# Mutating an antibody Fv against the ribonuclease P protein component

The target is the ribonuclease P protein component from unclassified Candidatus Aminicenantes.

Target sequence: MAESLAPRERIRKKKDFLVLYKKGYRYKSKYFNLIGLSNALTYSRVGVVASRKVGNAVARNRAKRWMRELFRRNKDLLEYPIDLLLVASAAMKEATWTELVEHYLQAVGRILEKKRVR

Starting antibody: VH: EVQLVESGGGLVQPGGSLRLSCAASGFTFSESYMNWVRQAPGKGLEWVGEIDDEEDEGTTHYAESVKGRFTISRDDSKNSLYLQMNSLKTEDTAVYYCARPWTLFSGAADDDDDDDPWGQGTTVTVSS VL: DIVMTQTPLSLSVTPGQPASISCKSSQSFDELFVILFLNWVLQKPGQSPQRLIYEANNIDSGVPDRFSGSGSGTDFTLKISRVEAEDVGVYYCMQSFLYITFGQGTKLEIK

A model of the two together, with the target as the first chain:
């Protein structure tokens, strides 16, 4: 199924987060910030962050699951291998799934345009 | 619920060796970056080093003051963090703490809790 | 290396008066990462360090509401609106973005 999320597809290493932080293209959305950077792999990866501004531990874990789900369900839209970092905003706790999908697709489209312009 | 307990401190002569232990509970230790921090008598807090999680192959990083003399290791099956201290100097006299600061990295492994735990510390005295 | 510089290093305050401690980092982080990694830690006499403020401006559980944190970029501030005798100790700003780095500490005393 194109909607699986393997452990290798998760950004886990501190140095990979640092590269995204320093060199990634950023797009602000109402519900999250998206940072993207093309990678040298044959597959895309996702990292997720939810700070305590999102809420308690239950709320933060839910937000992280939802952000991983946004990636998992939409991998086919990623036209080249890319590392994505999603950072939840406080507003995300008020969002519906439909709103999150809409904002995610818009953010991804804008980030993918950066590579295509080159 | 989250706890860190240091042990293994004591009195040792300059040039000697000592091994500190930190027992962790209440969180997924294998997915955590772990740190040693020390405080010399009357001085401020000083970072000693870190060990990365299993996914980063347990890579270690050290403060310049201890590089080459101290070795951090971990045993994820025992939820334990270690600090091997060799060629000890009087300047290494301190209370040693293990710590788990909140990190950026979380992928699937950061089961958030509301704690950034510190242990109670274990005292190392390096004296002739 | 990220250097954290605290001012003042020592502070003597009359009970009931405000106190303010500054922490400056040698490198600017954007709002996203700086917020996640900046903490204030208090070490009371004879005790282990304890977190007071996380993510620059969130008061930890059990910390009195007279404590507050603020700042962004490179400049961060801890404020105590009315100092009480129980607030004595050494205050550290701490960042954990790359490696843990502490400020020098600010010793708070009661006049």
């Amino acid at each position: 199924m194109a909607e699986s999320l393997a452990p290798r597809e998760r950004i886990r290493k501190k140095k990979d987060f640092l590269v995204l932080y320093k060199k990634g293209y950023r797009y602000k959305s109402k519900y999250f910030n998206l940072i993207g950077l093309s990678n040298a792999l044959t597959y895309s990866r996702v990292g997720v962050v939810a700070s305590r501004k999102v809420g308690n531990a239950v709320a933060r874990n839910r937000a992280k699951r939802w952000m991983r789900e946004l990636f998992r369900r939409n991998k086919d839209l990623l036209e080249y291998p890319i590392d994505l970092l999603l950072v939840a905003s406080a507003a995300m706790k008020e969002a519906t799934w439909t709103e999150l999908v809409e904002h995610y697709l818009q953010a991804v489209g804008r980030i993918l345009e950066k590579k295509r312009v080159r | 619920e989250v706890q860190l307990v240091e042990s293994g401190g004591g009195l040792v002569q300059p040039g000697g060796s000592l091994r500190l232990s930190c027992a962790a509970s209440g969180f997924t230790f294998s997915e955590s970056y772990m740190n040693w921090v020390r405080q010399a008598p009357g001085k401020g807090l000083e970072w000693v080093g870190e060990i990365d999680d299993e996914e980063d192959e347990g890579t270690t990083h050290y403060a310049e003051s201890v590089k080459g003399r101290f070795t951090i290791s971990r045993d994820d099956s025992k939820n334990s963090l270690y600090l091997q201290m060799n060629s000890l100097k009087t300047e290494d006299t301190a209370v040693y703490y293990c710590a788990r600061p909140w990190t950026l990295f979380s992928g699937a492994a950061d089961d958030d809790d509301d704690d950034d735990p510190w242990g109670q510390g274990t005292t190392v005295t390096v004296s002739s | 290396d990220i250097v954290m510089t605290q001012t003042p290093l020592s502070l003597s305050v009359t009970p009931g008066q405000p106190a303010s401690i500054s922490c400056k980092s040698s490198q600017s982080f954007d709002e996203l990462f700086v917020i996640l990694f900046l903490n204030w830690v208090l070490q009371k006499p004879g005790q282990s360090p304890q977190r007071l403020i996380y993510e620059a401006n969130n008061i930890d559980s059990g910390v009195p509401d007279r404590f507050s944190g603020s700042g962004s970029g490179t400049d961060f501030t801890l404020k105590i609106s009315r100092v009480e005798a129980e607030d004595v100790g050494v205050y550290y700003c701490m960042q954990s973005f790359l490696y843990i780095t502490f400020g020098q500490g600010t010793k708070l005393e009661i006049k």

The site combines basic residues, including R12, K14, R52, R60 and K64, with nonpolar surface from helix residues F17, L18 and Y21 and strand residues I35 and V49. The starting antibody meets the first group largely with heavy-chain acids, and the second largely with leucines and phenylalanines.

All structures and binding outcomes here are computed predictions, with no experimental measurement behind them. Numbering is sequential along each chain. Antibody residues are labelled heavy-chain or light-chain, and unlabelled residues belong to the target. Each variant is made from the running best and compared with it.

## Heavy-chain A108L

Heavy-chain A108L is favored by the calculation and becomes the running best. This CDR-H3 alanine has no steady contact, whereas leucine lies against G47 and V49 and forms a backbone hydrogen bond to R12. The larger side chain probably covers nonpolar surface that alanine cannot reach. Heavy-chain D110 also gains a backbone hydrogen bond to R68.

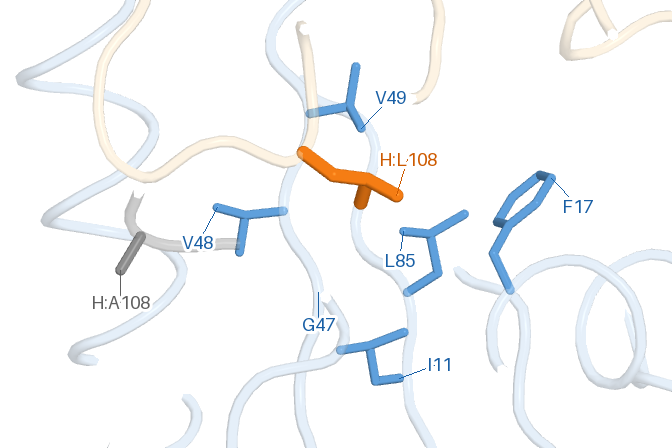
Heavy-chain A108L, with the old binder laid onto the new pose: old side chain gray, new one orange, and target I11, F17, G47, V48, V49 and L85 blue. Here and below, any dashes link polar atoms that lie close in one sampled model; the discussion ignores those that don't recur across predictions.

## Heavy-chain D112G

With heavy-chain D112G, computed binding goes down. The CDR-H3 aspartate forms salt bridges with R60 and K64 and a backbone hydrogen bond to N61, while glycine only grazes A57 and N61. An acid seems well suited to these two positive charges, one helical turn apart.

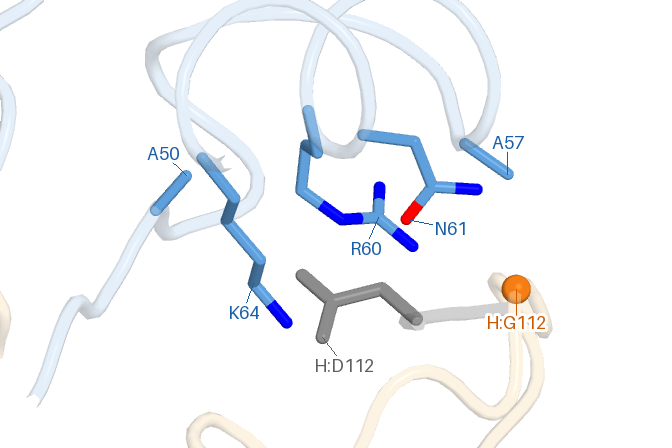
Heavy-chain D112G near target A57, R60, N61 and K64.

## Heavy-chain D115W

The calculation disfavors heavy-chain D115W. Both side chains merely brush R52 from CDR-H3, so local contacts do not explain the result. Farther away, heavy-chain D52 loses its salt bridge with K14, and heavy-chain E55 loses contact with R12 and K13.

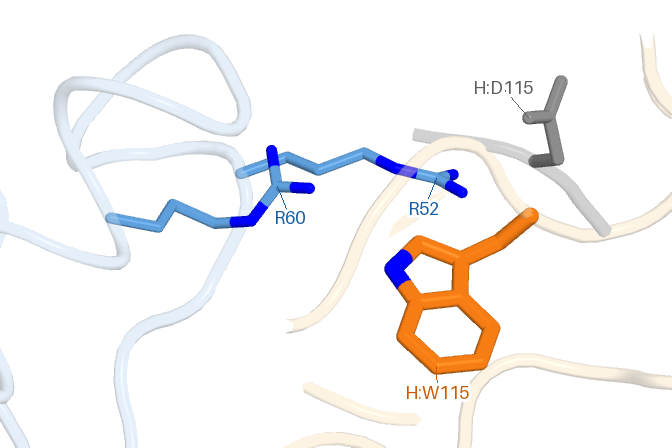
Heavy-chain D115W with target R52 and R60.

## Heavy-chain E31Q

Heavy-chain E31Q leaves computed binding about the same and is not kept. Glutamate and glutamine both sit at the fringe of the interface near R12, suggesting that this CDR-H1 charge contributes little.

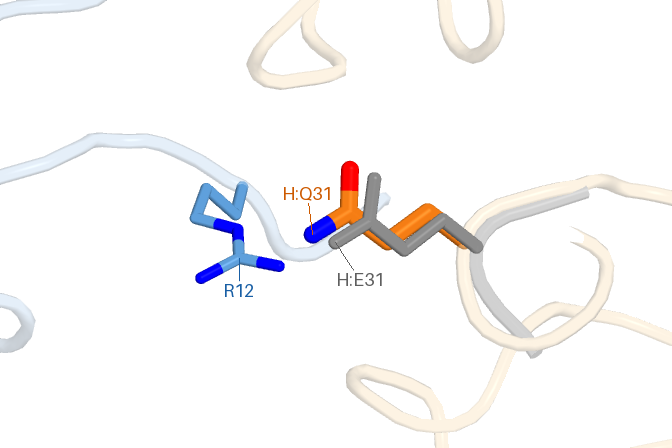
Heavy-chain E31Q beside target R12.

## Heavy-chain D52W/D112F

Computed binding falls with heavy-chain D52W/D112F. In CDR-H2, tryptophan rests against K14 but gives up the salt bridge. In CDR-H3, phenylalanine finds no steady partner where aspartate holds R60, N61 and K64. Both mutations remove charge pairs, and either could account for the drop.

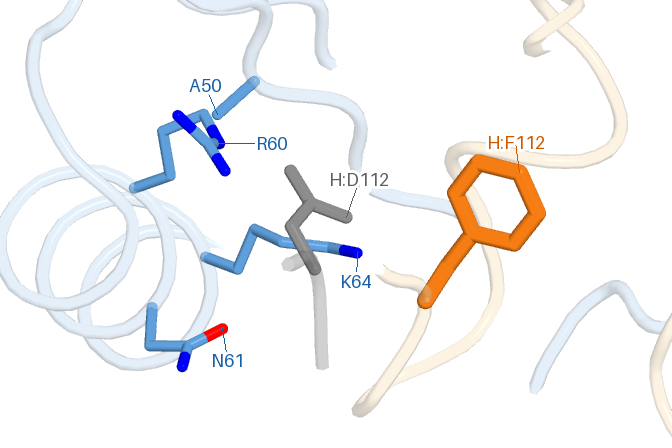
Heavy-chain D112F near target R60, N61 and K64.

## Heavy-chain W102T

Heavy-chain W102T is disfavored by the calculation. The CDR-H3 tryptophan lies against V49 and R52, and threonine keeps neither contact. A broad ring can meet both a valine and the long side chain of an arginine, a span that threonine is probably too small to cover.

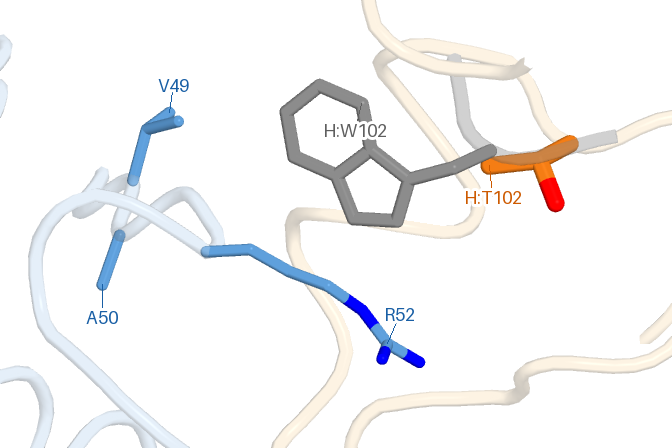
Heavy-chain W102T with target V49, A50 and R52.

## Light-chain E31F

Light-chain E31F raises computed binding and joins the running best. The CDR-L1 glutamate has no stable contact, but phenylalanine settles among F17, Y21, L85 and V87. Burying a ring in this nonpolar patch between helix and strand plausibly drives the gain. Light-chain I35 also picks up S51 and V87, although light-chain D30 lets go of Y21.

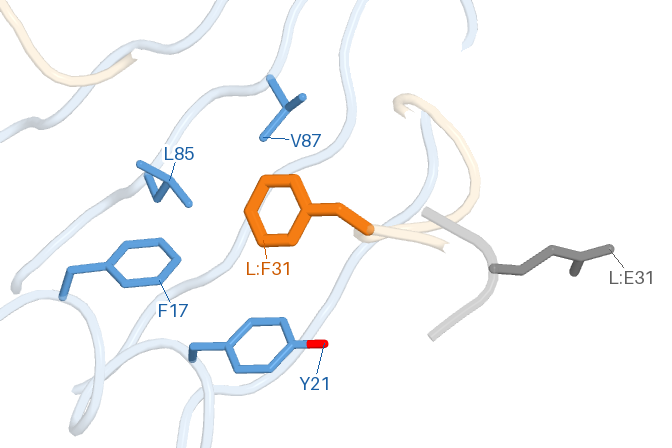
Light-chain E31F, with the old binder laid onto the new pose, among target F17, Y21, L85 and V87.

## Heavy-chain D56N/light-chain N58F

The calculation favors heavy-chain D56N/light-chain N58F, and both mutations are carried forward. In CDR-H2, asparagine keeps the contact with K13 and the hydrogen bond to the K14 backbone, but no longer nestles against K14. In CDR-L2, phenylalanine meets K53, as the asparagine it replaces does. These similar contacts do not explain the gain, and neither mutation can be credited alone.

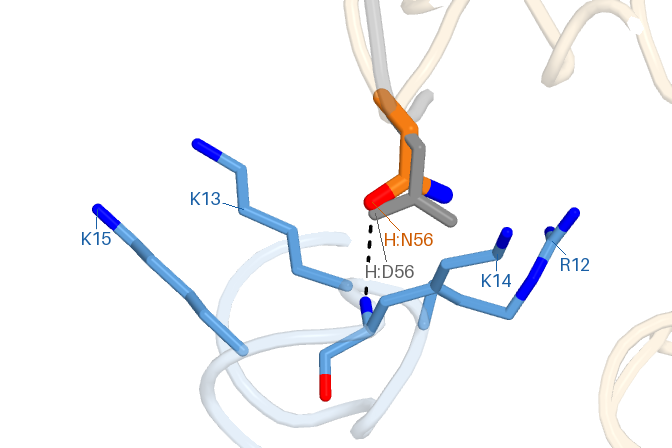
Heavy-chain D56N beside target R12, K13, K14 and K15.

## Heavy-chain F105Y

Heavy-chain F105Y lowers computed binding. The CDR-H3 phenylalanine touches K14, F17 and L18, while tyrosine keeps the first two and loses L18. The added hydroxyl may fit poorly against this largely nonpolar helix face. Light-chain V34 also loses N33 and S89.

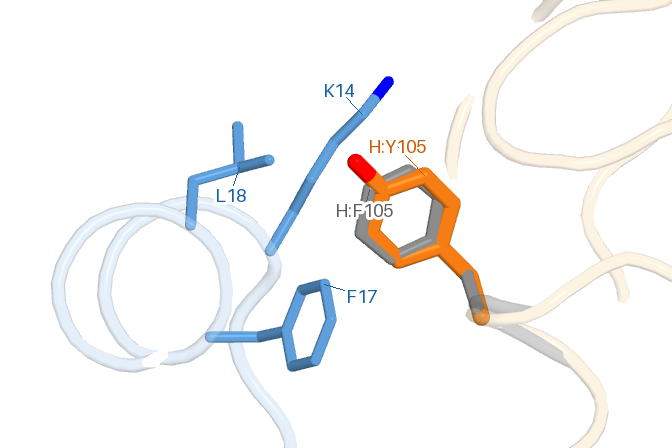
Heavy-chain F105Y with target K14, F17 and L18.

## Light-chain L32P

With light-chain L32P, computed binding goes down sharply. The CDR-L1 leucine fits against R26, I35 and V87 and makes a backbone hydrogen bond to N33. Proline retains only a glancing contact with R26. It restricts the backbone and lacks an amide hydrogen, so it may reshape the loop. Consistent with that, neighboring light-chain F31 loses F17 and L85.

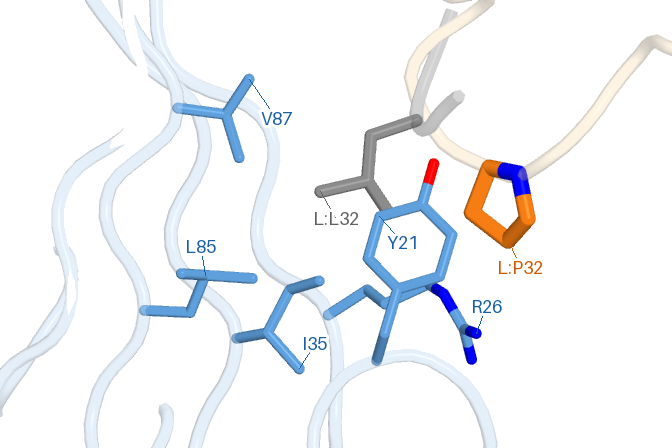
Light-chain L32P near target Y21, R26, I35, L85 and V87.

## Heavy-chain A109Q/D114Y

Heavy-chain A109Q/D114Y, both in CDR-H3, is disfavored by the calculation. Glutamine preserves alanine's backbone hydrogen bond to K64. Tyrosine makes a backbone hydrogen bond to R52 but gives up aspartate's contacts with N56 and A57 and its salt bridge with R60. Losing the acid is the likelier cause, though it is not tested separately.

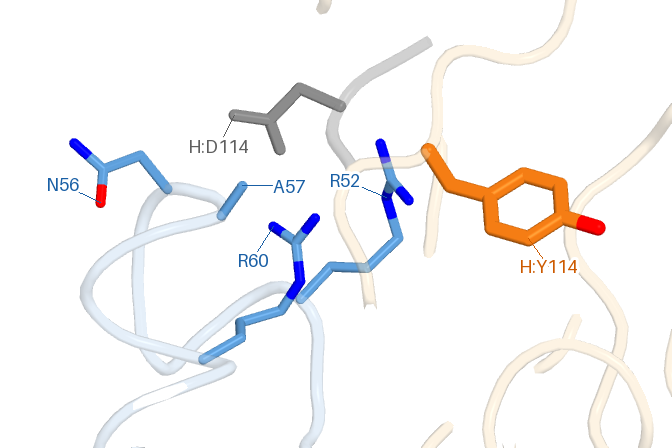
Heavy-chain D114Y with target R52, N56, A57 and R60.

## Heavy-chain G107L/light-chain F33G

Computed binding drops for heavy-chain G107L/light-chain F33G. The new CDR-H3 leucine keeps glycine's backbone hydrogen bond to K64 and reaches V49, but heavy-chain L104 loses V49 and heavy-chain W102 loses R52. The leucine may be displacing its neighbors. The CDR-L1 position has no steady contact before or after, although glycine there could loosen the loop.

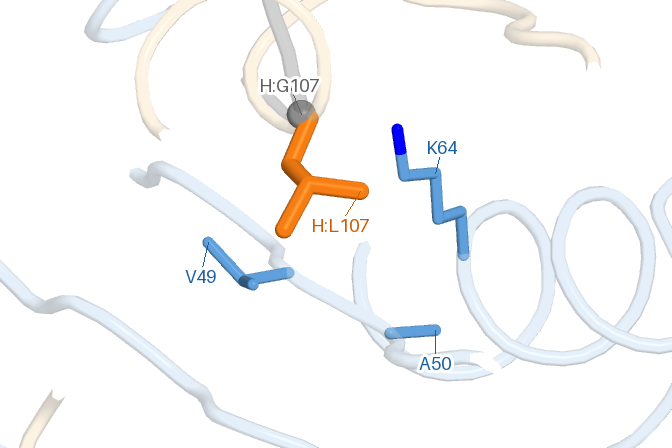
Heavy-chain G107L near target V49, A50 and K64.

## Heavy-chain F105N

The calculation strongly disfavors heavy-chain F105N. Asparagine holds none of the ring's contacts with K14, F17 and L18. Heavy-chain L104 also loses V49, and light-chain F31 loses F17. Together with the milder loss from tyrosine, this suggests that the position needs both bulk and a fully nonpolar side chain.

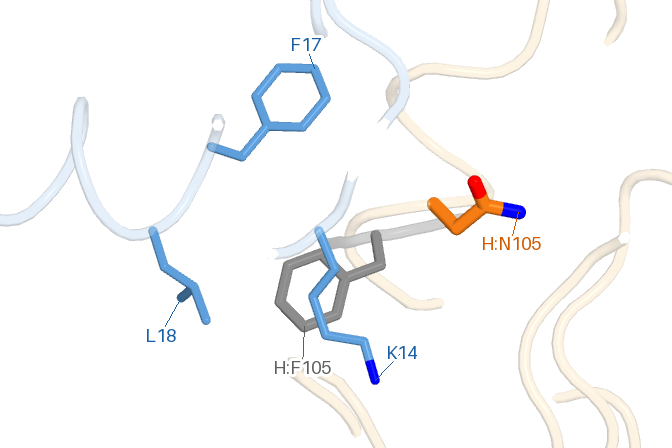
Heavy-chain F105N with target K14, F17 and L18.

## Heavy-chain L104Q

Heavy-chain L104Q brings a large fall in computed binding. The CDR-H3 leucine spans F17 and V49, whereas glutamine meets only F17, and heavy-chain L108 loses V49 too. The side chains are similar in size, so the cost probably comes from placing a polar amide in a hydrophobic cluster.

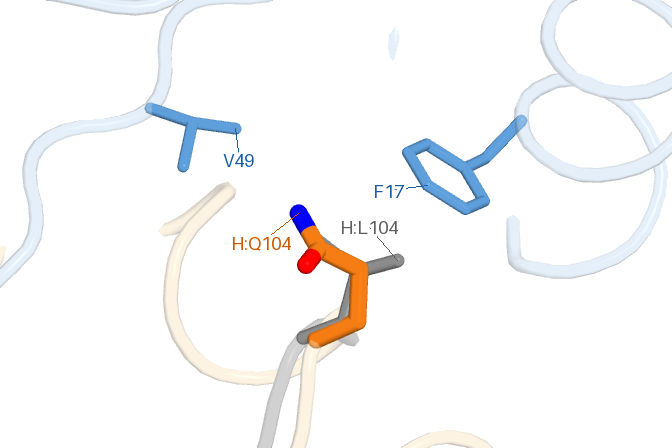
Heavy-chain L104Q beside target F17 and V49.

## Heavy-chain Y33D/F105Y

Heavy-chain Y33D/F105Y is heavily disfavored by the calculation. In CDR-H1, aspartate exchanges the ring's contact with K14 for a salt bridge, while the CDR-H3 tyrosine again misses L18. Heavy-chain F105Y alone costs less, so the aspartate appears to add to the loss. With acids already around K14, a ring alongside it may be worth more than another charge.

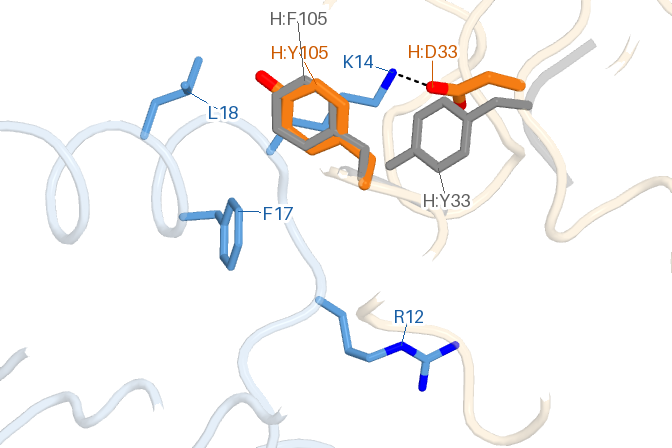
Heavy-chain Y33D/F105Y with target R12, K14, F17 and L18.

## Light-chain V34D/F58I

Computed binding is essentially unchanged by light-chain V34D/F58I, and the running best stays. The CDR-L1 valine contacts N33, V87 and S89, whereas aspartate only skims K53. In CDR-L2, isoleucine keeps K53 and adds R52. Light-chain F31 loses much of its patch while light-chain L32 and light-chain F33 gain contacts, so opposing effects may cancel.

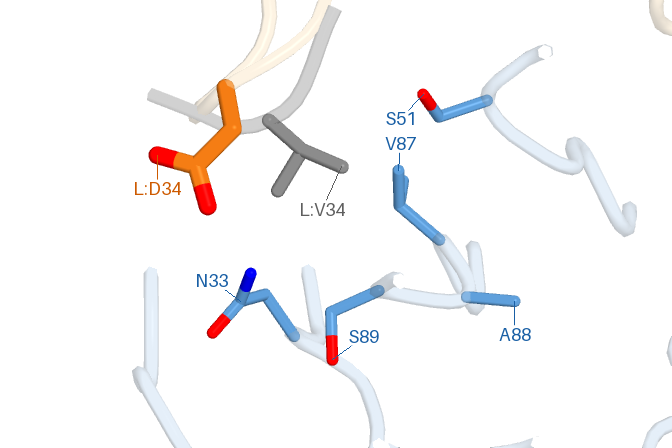
Light-chain V34D near target N33, S51, V87 and S89.

## Heavy-chain G107L/light-chain L98E

With heavy-chain G107L/light-chain L98E, computed binding goes down. The new leucine reaches V49, this time without the backbone hydrogen bond to K64, and heavy-chain L104 again loses V49. In CDR-L3, glutamate brushes L18 where leucine has no steady contact. Crowding near V49 would fit both variants containing heavy-chain G107L, but neither isolates it.

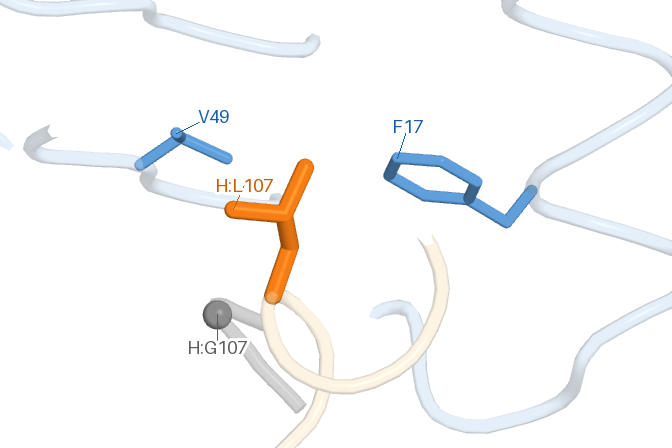
Heavy-chain G107L beside target F17 and V49.

## The final design

The best design overall combines heavy-chain D56N/A108L with light-chain E31F/N58F. Its computed binding is far better than that of the starting antibody, and its interface is predicted with moderate confidence.

Final antibody: VH: EVQLVESGGGLVQPGGSLRLSCAASGFTFSESYMNWVRQAPGKGLEWVGEIDDEENEGTTHYAESVKGRFTISRDDSKNSLYLQMNSLKTEDTAVYYCARPWTLFSGLADDDDDDDPWGQGTTVTVSS VL: DIVMTQTPLSLSVTPGQPASISCKSSQSFDFLFVILFLNWVLQKPGQSPQRLIYEANFIDSGVPDRFSGSGSGTDFTLKISRVEAEDVGVYYCMQSFLYITFGQGTKLEIK

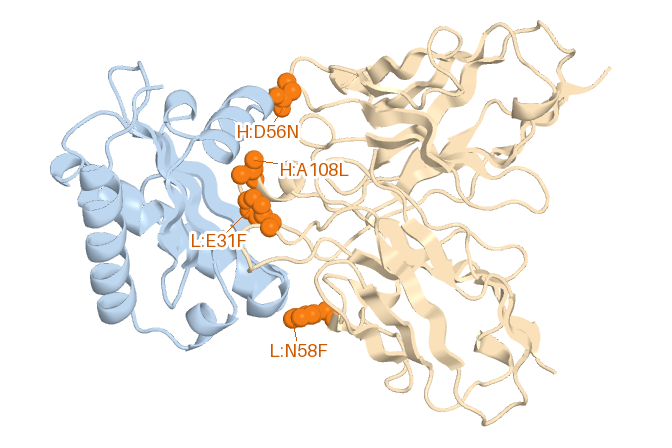
The final complex, with the target pale blue, the binder pale orange and side chains that differ from the start as orange spheres.

## What this target wants from a binder

Although the site is rich in positive charge, the predictions favor covering its nonpolar surface around F17, Y21, V49 and V87. They prefer leucines at heavy-chain 104 and 108 and light-chain 32, phenylalanines at heavy-chain 105 and light-chain 31, and a large ring at heavy-chain 102. Both gains traceable to a single mutation put a larger hydrophobic side chain at a position with no steady contact beside this surface.

Around that core, the predictions favor keeping acids that already have partners: heavy-chain D112 against R60 and K64, and probably heavy-chain D114 and heavy-chain D52. Tyrosine appears preferable to another acid at heavy-chain 33. Heavy-chain N56 and light-chain F58 are supported only as a pair.

The calculation argues against polar groups at heavy-chain 104 and 105, proline at light-chain 32, exchanging CDR-H3 aspartates for aromatic rings and, less certainly, added bulk at heavy-chain 107.